# Seventeen Positions of Contact: Mutating a Minibinder Against a Bacterial Thioesterase

The target is a YbgC/FadM family acyl-CoA thioesterase from Rhodospirillaceae.

Target sequence: MYHSNYLNFAERARTEMVRTLGIRQSDLAAGGKGHAFAVRHMGVDFLKPARLDDLLEVETAVVEVGGASMELAQIISRLDDGAVLVRLQVRLAYISLADGKPARIPPGLKAPMQAPMQAKVNETNERL

Starting minibinder: GPTVIEFLVRGRPARAVIEPDGAATFAIPRPPASPDEPDEVRYRFYIARDRRQARRLLRFIRRRYLAR

A model of the two together, with the target as the first chain:
């Protein structure tokens, strides 16, 4: 499997994560026009190749939410045996499409993104 | 454009986005890992690159999450 396919899969998962969070937030429907999340940095570890017919799972977790940015961790694994194939760390910026400048993430969108993945583990990194 | 299907998995919103070429992404809410884990927005995303994979994935999703 080509490495660019993994990046496409990860992008789809991030898009759907943002969409699902926005659907739970009425403010996103009203305030989501004219803004977008843009990738500012991506780190990728290719650990194992996928086989031709592998079905894939992408897990996406919010690591940290800042005022105008957020950090995500993503894992792409093989469905059959759970083998981890790719790890990604992604930094997104929330930008105004009118001028391309960073904009503050609205509180109604920020709160669901800051919900702890595991409350007992690392709450000090989940703010803003 | 893509077809978006919204449905429930154990009372929580789930979504499938199906592209015109048959590729699909399923966003399925994760159950809490333990009784102590707070209810949170966590999703598993399953990716199918084409219609054949999408059909296999749909059967897996139905068995794993929708069969009852």
């Amino acid at each position: 499997m080509y490495h660019s396919n993994y990046l496409n899969f990860a992008e789809r998962a991030r898009t759907e994560m943002v969409r699902t969070l926005g659907i739970r937030q009425s403010d996103l429907a009203a305030g989501g026009k004219g803004h977008a999340f843009a990738v500012r940095h991506m780190g990728v570890d290719f650990l194992k190749p996928a086989r031709l017919d592998d079905l894939l799972e992408v897990e996406t977790a919010v690591v940290e939410v800042g005022g105008a940015s957020m950090e995500l961790a993503q894992i792409i694994s093989r469905l059959d045996d759970g083998a981890v194939l790719v790890r990604l760390q992604v930094r997104l910026a929330y930008i105004s499409l009118a001028d391309g400048k960073p904009a503050r993430i609205p509180p109604g969108l920020k709160a669901p993104m800051q919900a702890p993945m595991q409350a007992k583990v690392n709450e000090t990194n989940e703010r803003l | 454009g893509p077809t978006v299907i919204e449905f429930l998995v154990r009372g929580r919103p789930a979504r499938a986005v199906i592209e015109p070429d048959g590729a699909a992404t399923f966003a399925i809410p994760r159950p809490p890992a333990s009784p102590d884990e707070p209810d949170e927005v966590r999703y598993r995303f399953y990716i199918a690159r084409d219609r054949r994979q999408a059909r296999r994935l749909l059967r897996f999703i139905r068995r794993r999450y929708l069969a009852r």

Every structure and every effect described here comes from a structure prediction model; nobody has measured binding for any of these designs.

## 1. V41T

What V41T does, basically, is boost predicted binding, by a plain margin. Residue 41 is on the binder's strand 4. As Val41 it packs against the target's Leu21; as Thr41 it only grazes the target's Pro112 and Pro116. The local exchange therefore doesn't account for the gain. The model does show new contacts elsewhere: binder Thr25 packs on target Glu16, the backbone of binder Ala48 hydrogen-bonds to target Arg12, and binder Arg52 forms a salt bridge with target Asp53. These may contribute. The candidate becomes the reference.

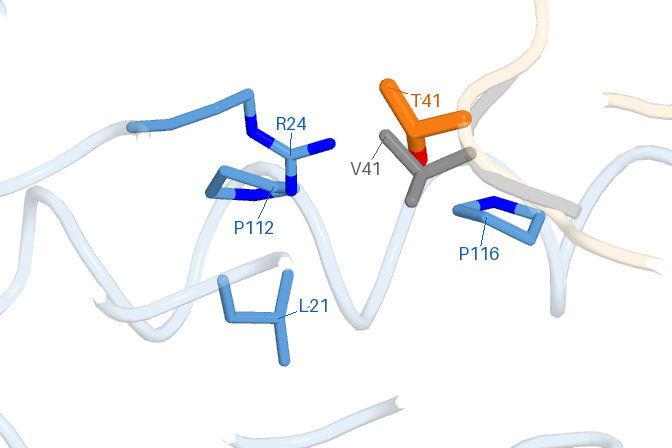
V41T in close-up, with the old side chain gray, the new one orange, and target residues Leu21, Arg24, Pro112 and Pro116 blue. Here and below, any dashes link polar atoms that lie close in one sampled model; the discussion ignores those that don't recur across predictions.

## 2. A33R

A33R leaves the predicted hold of the binder on the target, versus the reference, about as it was. Ala33 lies in a binder loop and has no steady partner on the target. Arg33 reaches target Glu59, packing on it and forming a salt bridge. In the shifted pose, however, binder Arg30 loses its own salt bridge to that same glutamate, while binder Pro38 gains packing on target Pro112. The likely reading is that one arginine has replaced another at a single acidic site, with little net benefit. The reference stays as it was.

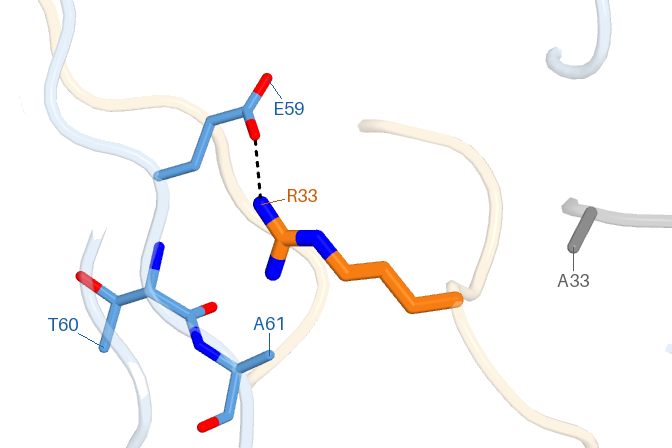
A33R in close-up, with the old binder laid onto the new pose and target residues Glu59, Thr60 and Ala61 drawn.

## 3. R42V

R42V — the predicted call: far better. In the reference, Arg42 on strand 4 makes only a glancing contact with the target's Lys120. Val42 lightly touches target Glu59, Thr60 and Ala61 instead. The pose shifts, and binder Tyr43 now packs on target Met17 and pairs backbone to backbone with target Thr60. Binder Ala27 takes up packing on target Glu16 as Val17 and Thr25 give it up, and Arg30's salt bridge to Glu59 is missing. A plausible reason for the gain is that valine removes a positive charge from the neighborhood of a target lysine. This candidate is the new reference.

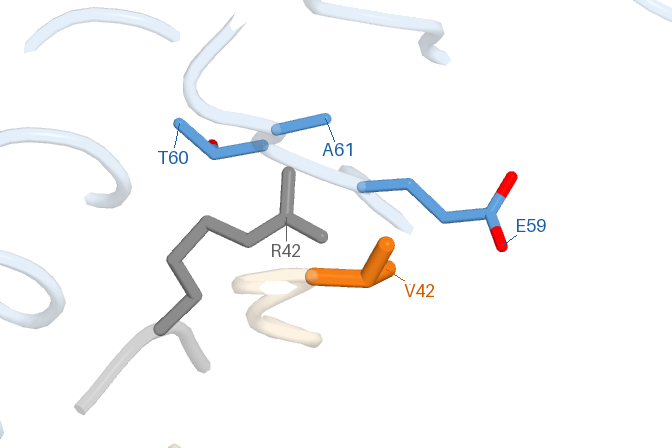
R42V in close-up, with the old binder laid onto the new pose and target residues Glu59, Thr60 and Ala61 drawn.

## 4. F45H

Entry for F45H; relative to the reference, predicted binding deteriorates badly. Phe45, on strand 4, packs on target Arg12, Ala13, Glu16 and Val58, and its backbone pairs with that of Val58. His45 keeps the backbone pairing and the packing on Ala13 and Glu16, but loses Arg12 and Val58. Around it, binder Tyr43 comes away from target Met17 and binder Tyr46 loses its hydrogen bond to target Glu57. Histidine is smaller and more polar than phenylalanine, which probably makes it a poorer filler for this patch. The mutation is not carried forward.

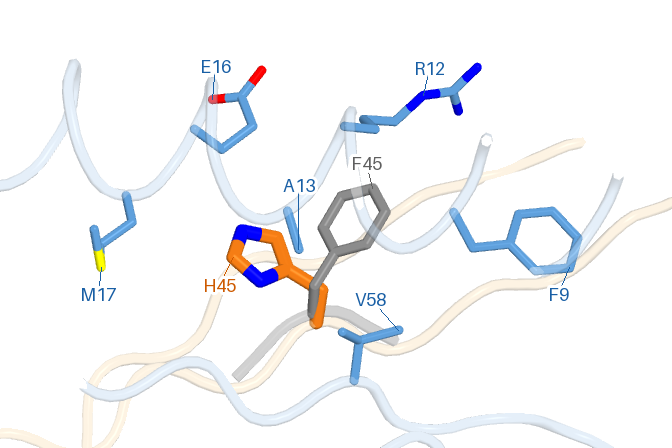
F45H in close-up, with target residues Phe9, Arg12, Ala13, Glu16, Met17 and Val58 drawn.

## 5. R56I

What R56I does, basically, is improve predicted binding, again by a plain margin. Arg56 sits on the binder's helix 1, where its side chain hydrogen-bonds to the backbone of target Asp53, packs on target Leu55 and forms a salt bridge with target Asp80. Ile56 keeps only the packing on Leu55. Elsewhere, binder Arg30 regains its salt bridge to target Glu59 and Val42 packs on target Ala61, though Phe45 loses its packing on Val58. Perhaps a greasy side chain simply suits Leu55 better, but the contacts lost at this position leave that uncertain. The candidate becomes the reference.

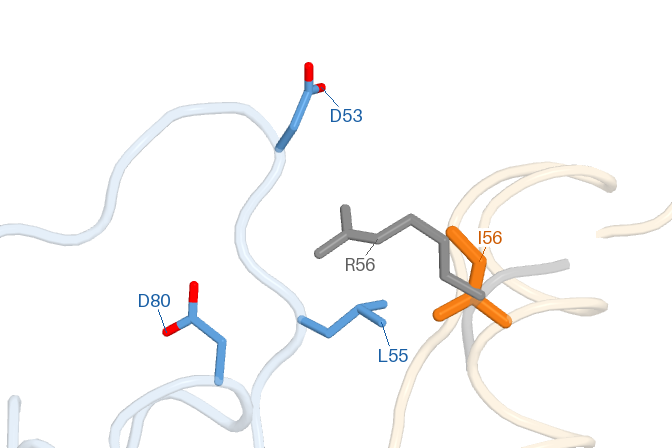
R56I in close-up, with target residues Asp53, Leu55 and Asp80 drawn.

## 6. P13L + Y46T

P13L + Y46T leaves the predicted hold of the binder on the target, versus the reference, far looser. Pro13, on strand 2, just brushes target Thr20. Tyr46, on strand 4, does more: it hydrogen-bonds to target Glu57 and packs on both Glu57 and Leu79. With both mutations in place, the model no longer settles on a trustworthy placement, so there are no new contacts to read. Threonine lacks tyrosine's large aromatic ring, which may matter here, but the pair cannot be separated on this evidence. The reference is unchanged.

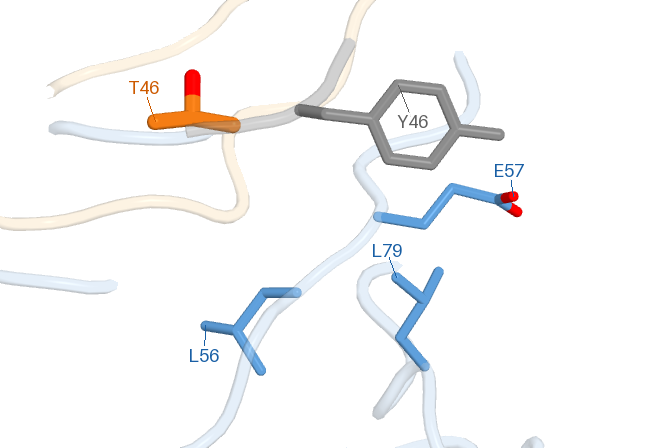
Y46T in close-up, with the variant laid onto the earlier design's pose and target residues Leu56, Glu57 and Leu79 drawn.

## 7. F45H

F45H, now on the updated reference — the predicted call: worse. Here Phe45 packs on target Arg12, Ala13 and Glu16 and keeps its backbone pairing with Val58. His45 retains that pairing, packs on Ala13 and Met17, and adds a side-chain hydrogen bond to the backbone of Ala13. Binder Arg49 also gains a hydrogen bond to the backbone of target Asp54. The extra polar contacts apparently don't make up for losing the larger, more hydrophobic ring. The reference keeps Phe45.

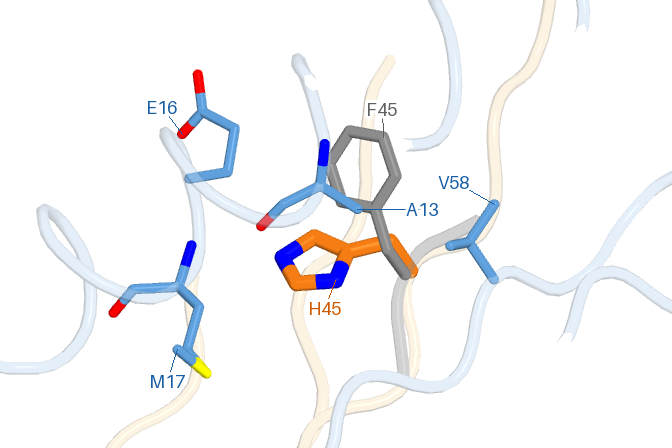
F45H in close-up, with the old binder laid onto the new pose and target residues Ala13, Glu16, Met17 and Val58 drawn.

## 8. R30F + R52A

Entry for R30F + R52A; relative to the reference, binding is predicted to deteriorate. Arg30, in a loop, holds a salt bridge with target Glu59; Phe30 packs on target Pro116 instead. Arg52, on helix 1, lightly touches target Asp53, and Ala52 reaches nothing steadily. The pose moves, and binder Thr41 loses its backbone pairing with target Val62, though Phe45 recovers packing on Val58. Both mutations remove a positive charge near an acidic target residue, a likely cost, but the two contributions can't be told apart. The pair is dropped.

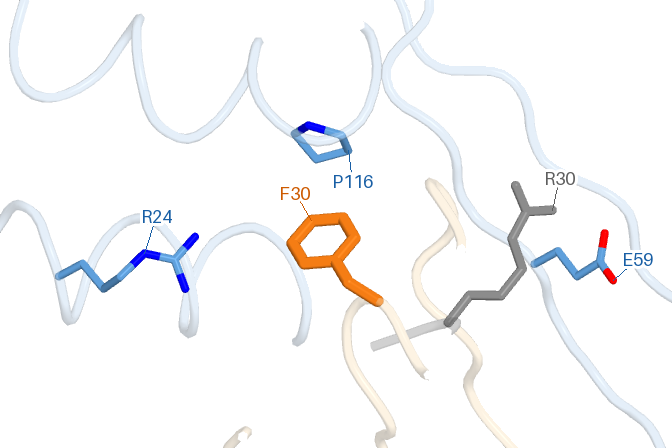
R30F in close-up, with target residues Arg24, Glu59 and Pro116 drawn.

## 9. R15Y

What R15Y does, basically, is reduce predicted binding severely. Arg15 is on strand 2, where it forms a salt bridge with target Glu16 despite having the like-charged target Arg19 close by. With Tyr15 the model finds no placement it can stand behind, so the new side chain's contacts can't be described. Tyrosine is neutral and cannot replace the charge pairing with Glu16, which is the most probable reason. Arg15 stays in the reference.

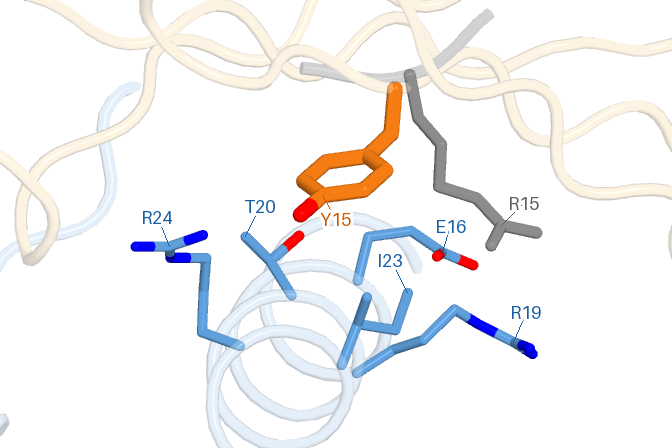
R15Y in close-up, with target residues Glu16, Arg19, Thr20, Ile23 and Arg24 drawn.

## 10. R44E

R44E leaves the hold of the binder on the target, versus the reference, far looser in the model. Arg44, on strand 4, packs on target Glu57 and Glu59 and forms salt bridges with both. Glu44 still packs on Glu57, but now as one negative charge against another, and binder Tyr46 loses its hydrogen bond to the same residue. Turning attraction into repulsion is the natural explanation. The reference remains in place.

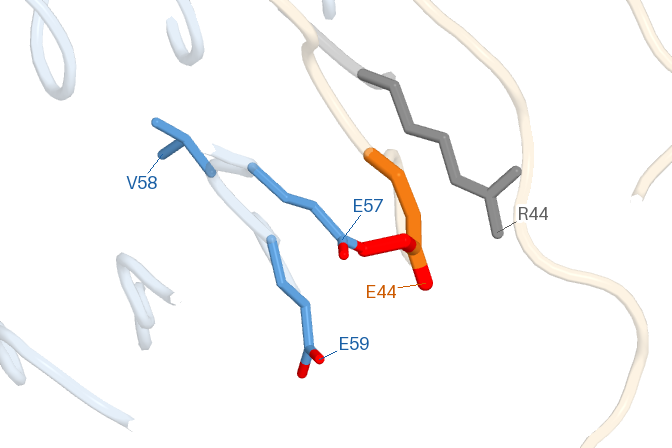
R44E in close-up, with target residues Glu57, Val58 and Glu59 drawn.

## 11. Y43R

Y43R — the predicted call: worse. Tyr43, on strand 4, packs on target Met17, Thr20 and Leu21, and its backbone pairs with that of target Thr60. Arg43 keeps the pairing and the packing on Met17 and Thr20 but gives up Leu21. The pose shifts as well, costing binder Arg30 its salt bridge with target Glu59, while Ala27 gains packing on target Glu16. A charged side chain is probably less at home than an aromatic one beside Met17 and Leu21. Tyr43 is retained.

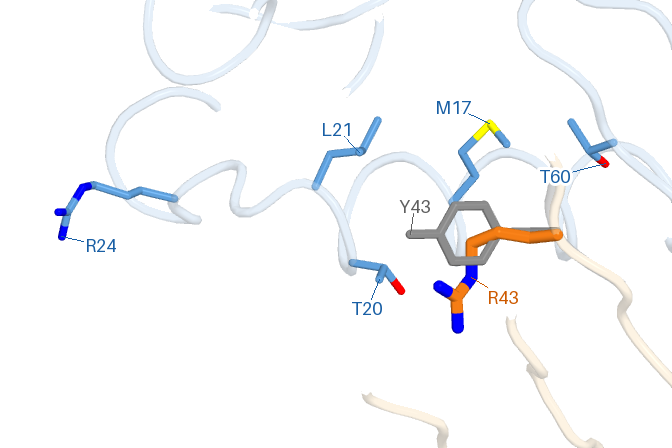
Y43R in close-up, with target residues Met17, Thr20, Leu21, Arg24 and Thr60 drawn.

## 12. Q53N + L57I

Entry for Q53N + L57I; relative to the reference, predicted binding deteriorates sharply. Both residues are on helix 1. The side chain of binder Gln53 hydrogen-bonds to the backbone of target Asp53 and packs on target Leu55; binder Leu57 lightly touches target Leu79. After the double change, the model offers no reliable pose. Asparagine is shorter than glutamine and may fall short of those contacts, but both swaps are chemically mild, and the contacts don't really explain so large a drop or say which mutation causes it. Neither is kept.

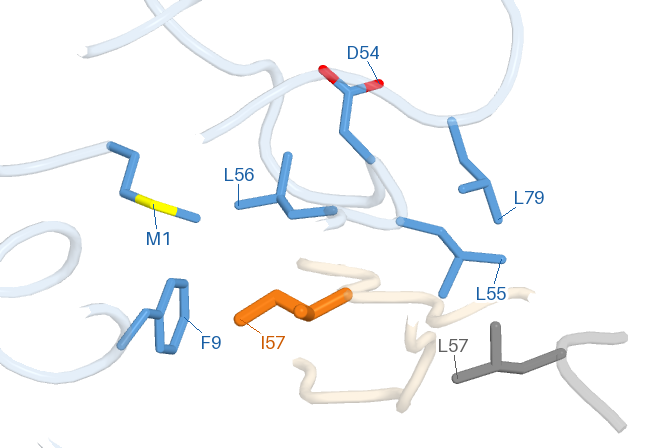
L57I in close-up, with the variant laid onto the earlier design's pose and target residues Met1, Phe9, Asp54, Leu55, Leu56 and Leu79 drawn.

## 13. L8M + T41V

What L8M + T41V does, basically, is boost predicted binding, by a plain margin. Residue 8, on strand 1, has no steady target contact as either leucine or methionine. Thr41 pairs backbone to backbone with target Val62, packs on it, and hydrogen-bonds through its side chain to the backbones of target Pro112 and Met113. Val41 gives up those side-chain hydrogen bonds, keeps the rest, and adds packing on Met113, Gln114 and Pro116. That broader hydrophobic contact may explain the gain, though L8M can't be excluded. The candidate becomes the reference, returning position 41 to its original valine.

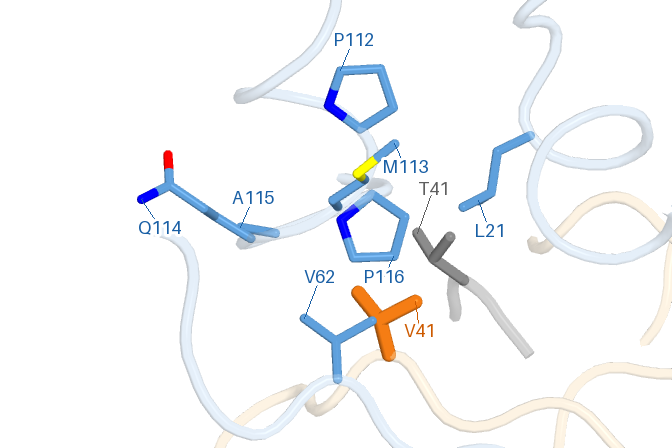
T41V in close-up, with target residues Leu21, Val62, Pro112, Met113, Gln114, Ala115 and Pro116 drawn.

## 14. Y46F

Y46F leaves the predicted hold of the binder on the target, versus the reference, far looser. Tyr46 hydrogen-bonds to target Glu57 and packs on Glu57 and Leu79. Phe46 packs on Glu57 alone. Binder Arg12 picks up hydrogen bonds to the backbones of target Ala115 and Pro116, and Pro13 packs on target Leu21, but Val41 loses Pro116. Since phenylalanine differs from tyrosine only in lacking the hydroxyl, the lost hydrogen bond to Glu57 is the likely cause. The reference keeps Tyr46.

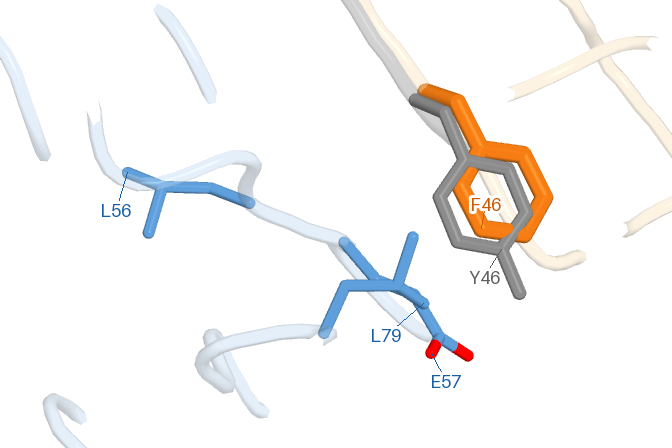
Y46F in close-up, with target residues Leu56, Glu57 and Leu79 drawn.

## 15. F45I

F45I — the predicted call: no real difference. Ile45 keeps the backbone pairing with target Val58 and the packing on Ala13, but loses Phe45's packing on Arg12 and Glu16. Binder Arg44 also drops its salt bridge to target Glu57, while Thr25 gains packing on Glu16 and Arg30 packs on Glu59. Isoleucine is smaller than phenylalanine but still hydrophobic, which may be why it is tolerated. With no clear advantage, it doesn't displace the reference.

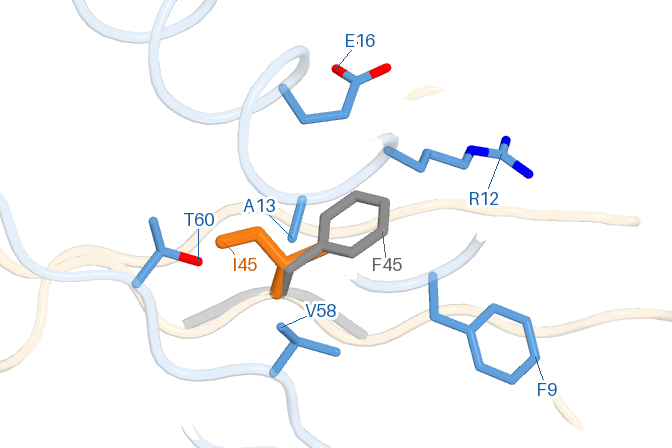
F45I in close-up, with target residues Phe9, Arg12, Ala13, Glu16, Val58 and Thr60 drawn.

## 16. R44A

Entry for R44A; relative to the reference, binding is predicted to deteriorate. Ala44 retains some packing on target Glu57 but loses the packing on Glu59 and both salt bridges that Arg44 makes. Binder Pro13 gains packing on target Leu21 and Arg24, and Arg15 packs on target Ile23, while Val41 loses Pro116. Alanine is small and neutral, so it probably fails by leaving the two glutamates unanswered. Arg44 stays.

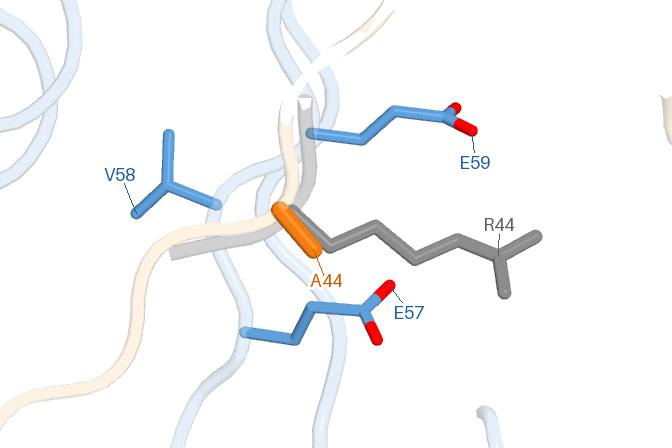
R44A in close-up, with target residues Glu57, Val58 and Glu59 drawn.

## 17. R30L

What R30L does, basically, is reduce predicted binding by a large margin. Arg30's salt bridge with target Glu59 disappears, and Leu30 finds no steady partner on the target. Binder Val41 also loses its packing on target Met113 and Pro116. A neutral, hydrophobic side chain cannot pair with Glu59, which is the likely core of the problem. The mutation is rejected, and the reference stands as the best design of the run.

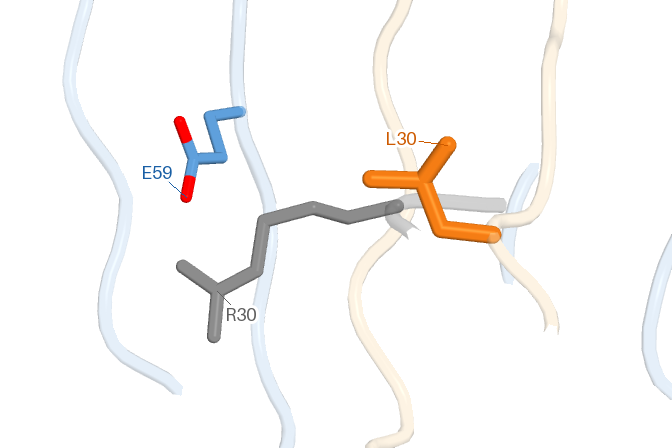
R30L in close-up, with target residue Glu59 drawn.

## The best design

The best design differs from the start by L8M + R42V + R56I, and its predicted binding is far better.

Final minibinder: GPTVIEFMVRGRPARAVIEPDGAATFAIPRPPASPDEPDEVVYRFYIARDRRQARILLRFIRRRYLAR

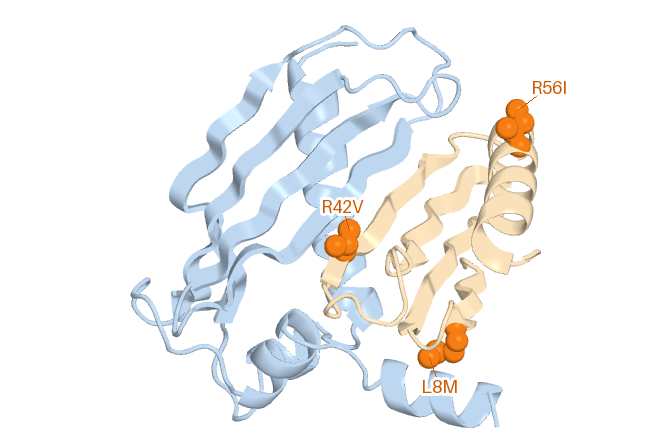
The whole final complex, with the target pale blue, the binder pale orange, and the side chains that differ from the start shown as orange spheres.

## What this target wants from a binder

The predictions favor a binder whose strand 4 carries most of the interface, supported by strand 2, a loop arginine and helix 1.

The clearest demand is for positive charge opposite the target's acidic residues. Arg44 faces Glu57 and Glu59, and the model penalizes both its neutral and its acidic replacement. Arg30 answers Glu59, and leucine there is costly. Arg15 faces Glu16, and tyrosine does not substitute. More arginine is not automatically better, though: A33R reaches Glu59 without a net gain, and replacing Arg42, near the target's Lys120, with valine helps greatly.

Between these charges, the target favors hydrophobic and aromatic side chains. Position 45 should stay hydrophobic: phenylalanine and isoleucine come out about equal, while histidine is worse on both references tested. Position 43 favors tyrosine over arginine beside Met17 and Leu21. Position 46 wants tyrosine in particular, because it both packs and hydrogen-bonds to Glu57, and phenylalanine falls well short.

Other lessons are less certain. Position 41 accepts valine or threonine, with the preference apparently depending on the rest of the design. On helix 1, isoleucine at position 56 is favored over arginine beside Leu55. Gln53 and Leu57 are best left together, since changing both is predicted to be harmful and neither has been tested alone. The same caution applies to Pro13 and Arg52, which were changed only alongside other residues.

What to avoid, then, is acidic or neutral side chains facing Glu57 and Glu59, polar replacements in the hydrophobic patch around position 45, and positive charge near Lys120.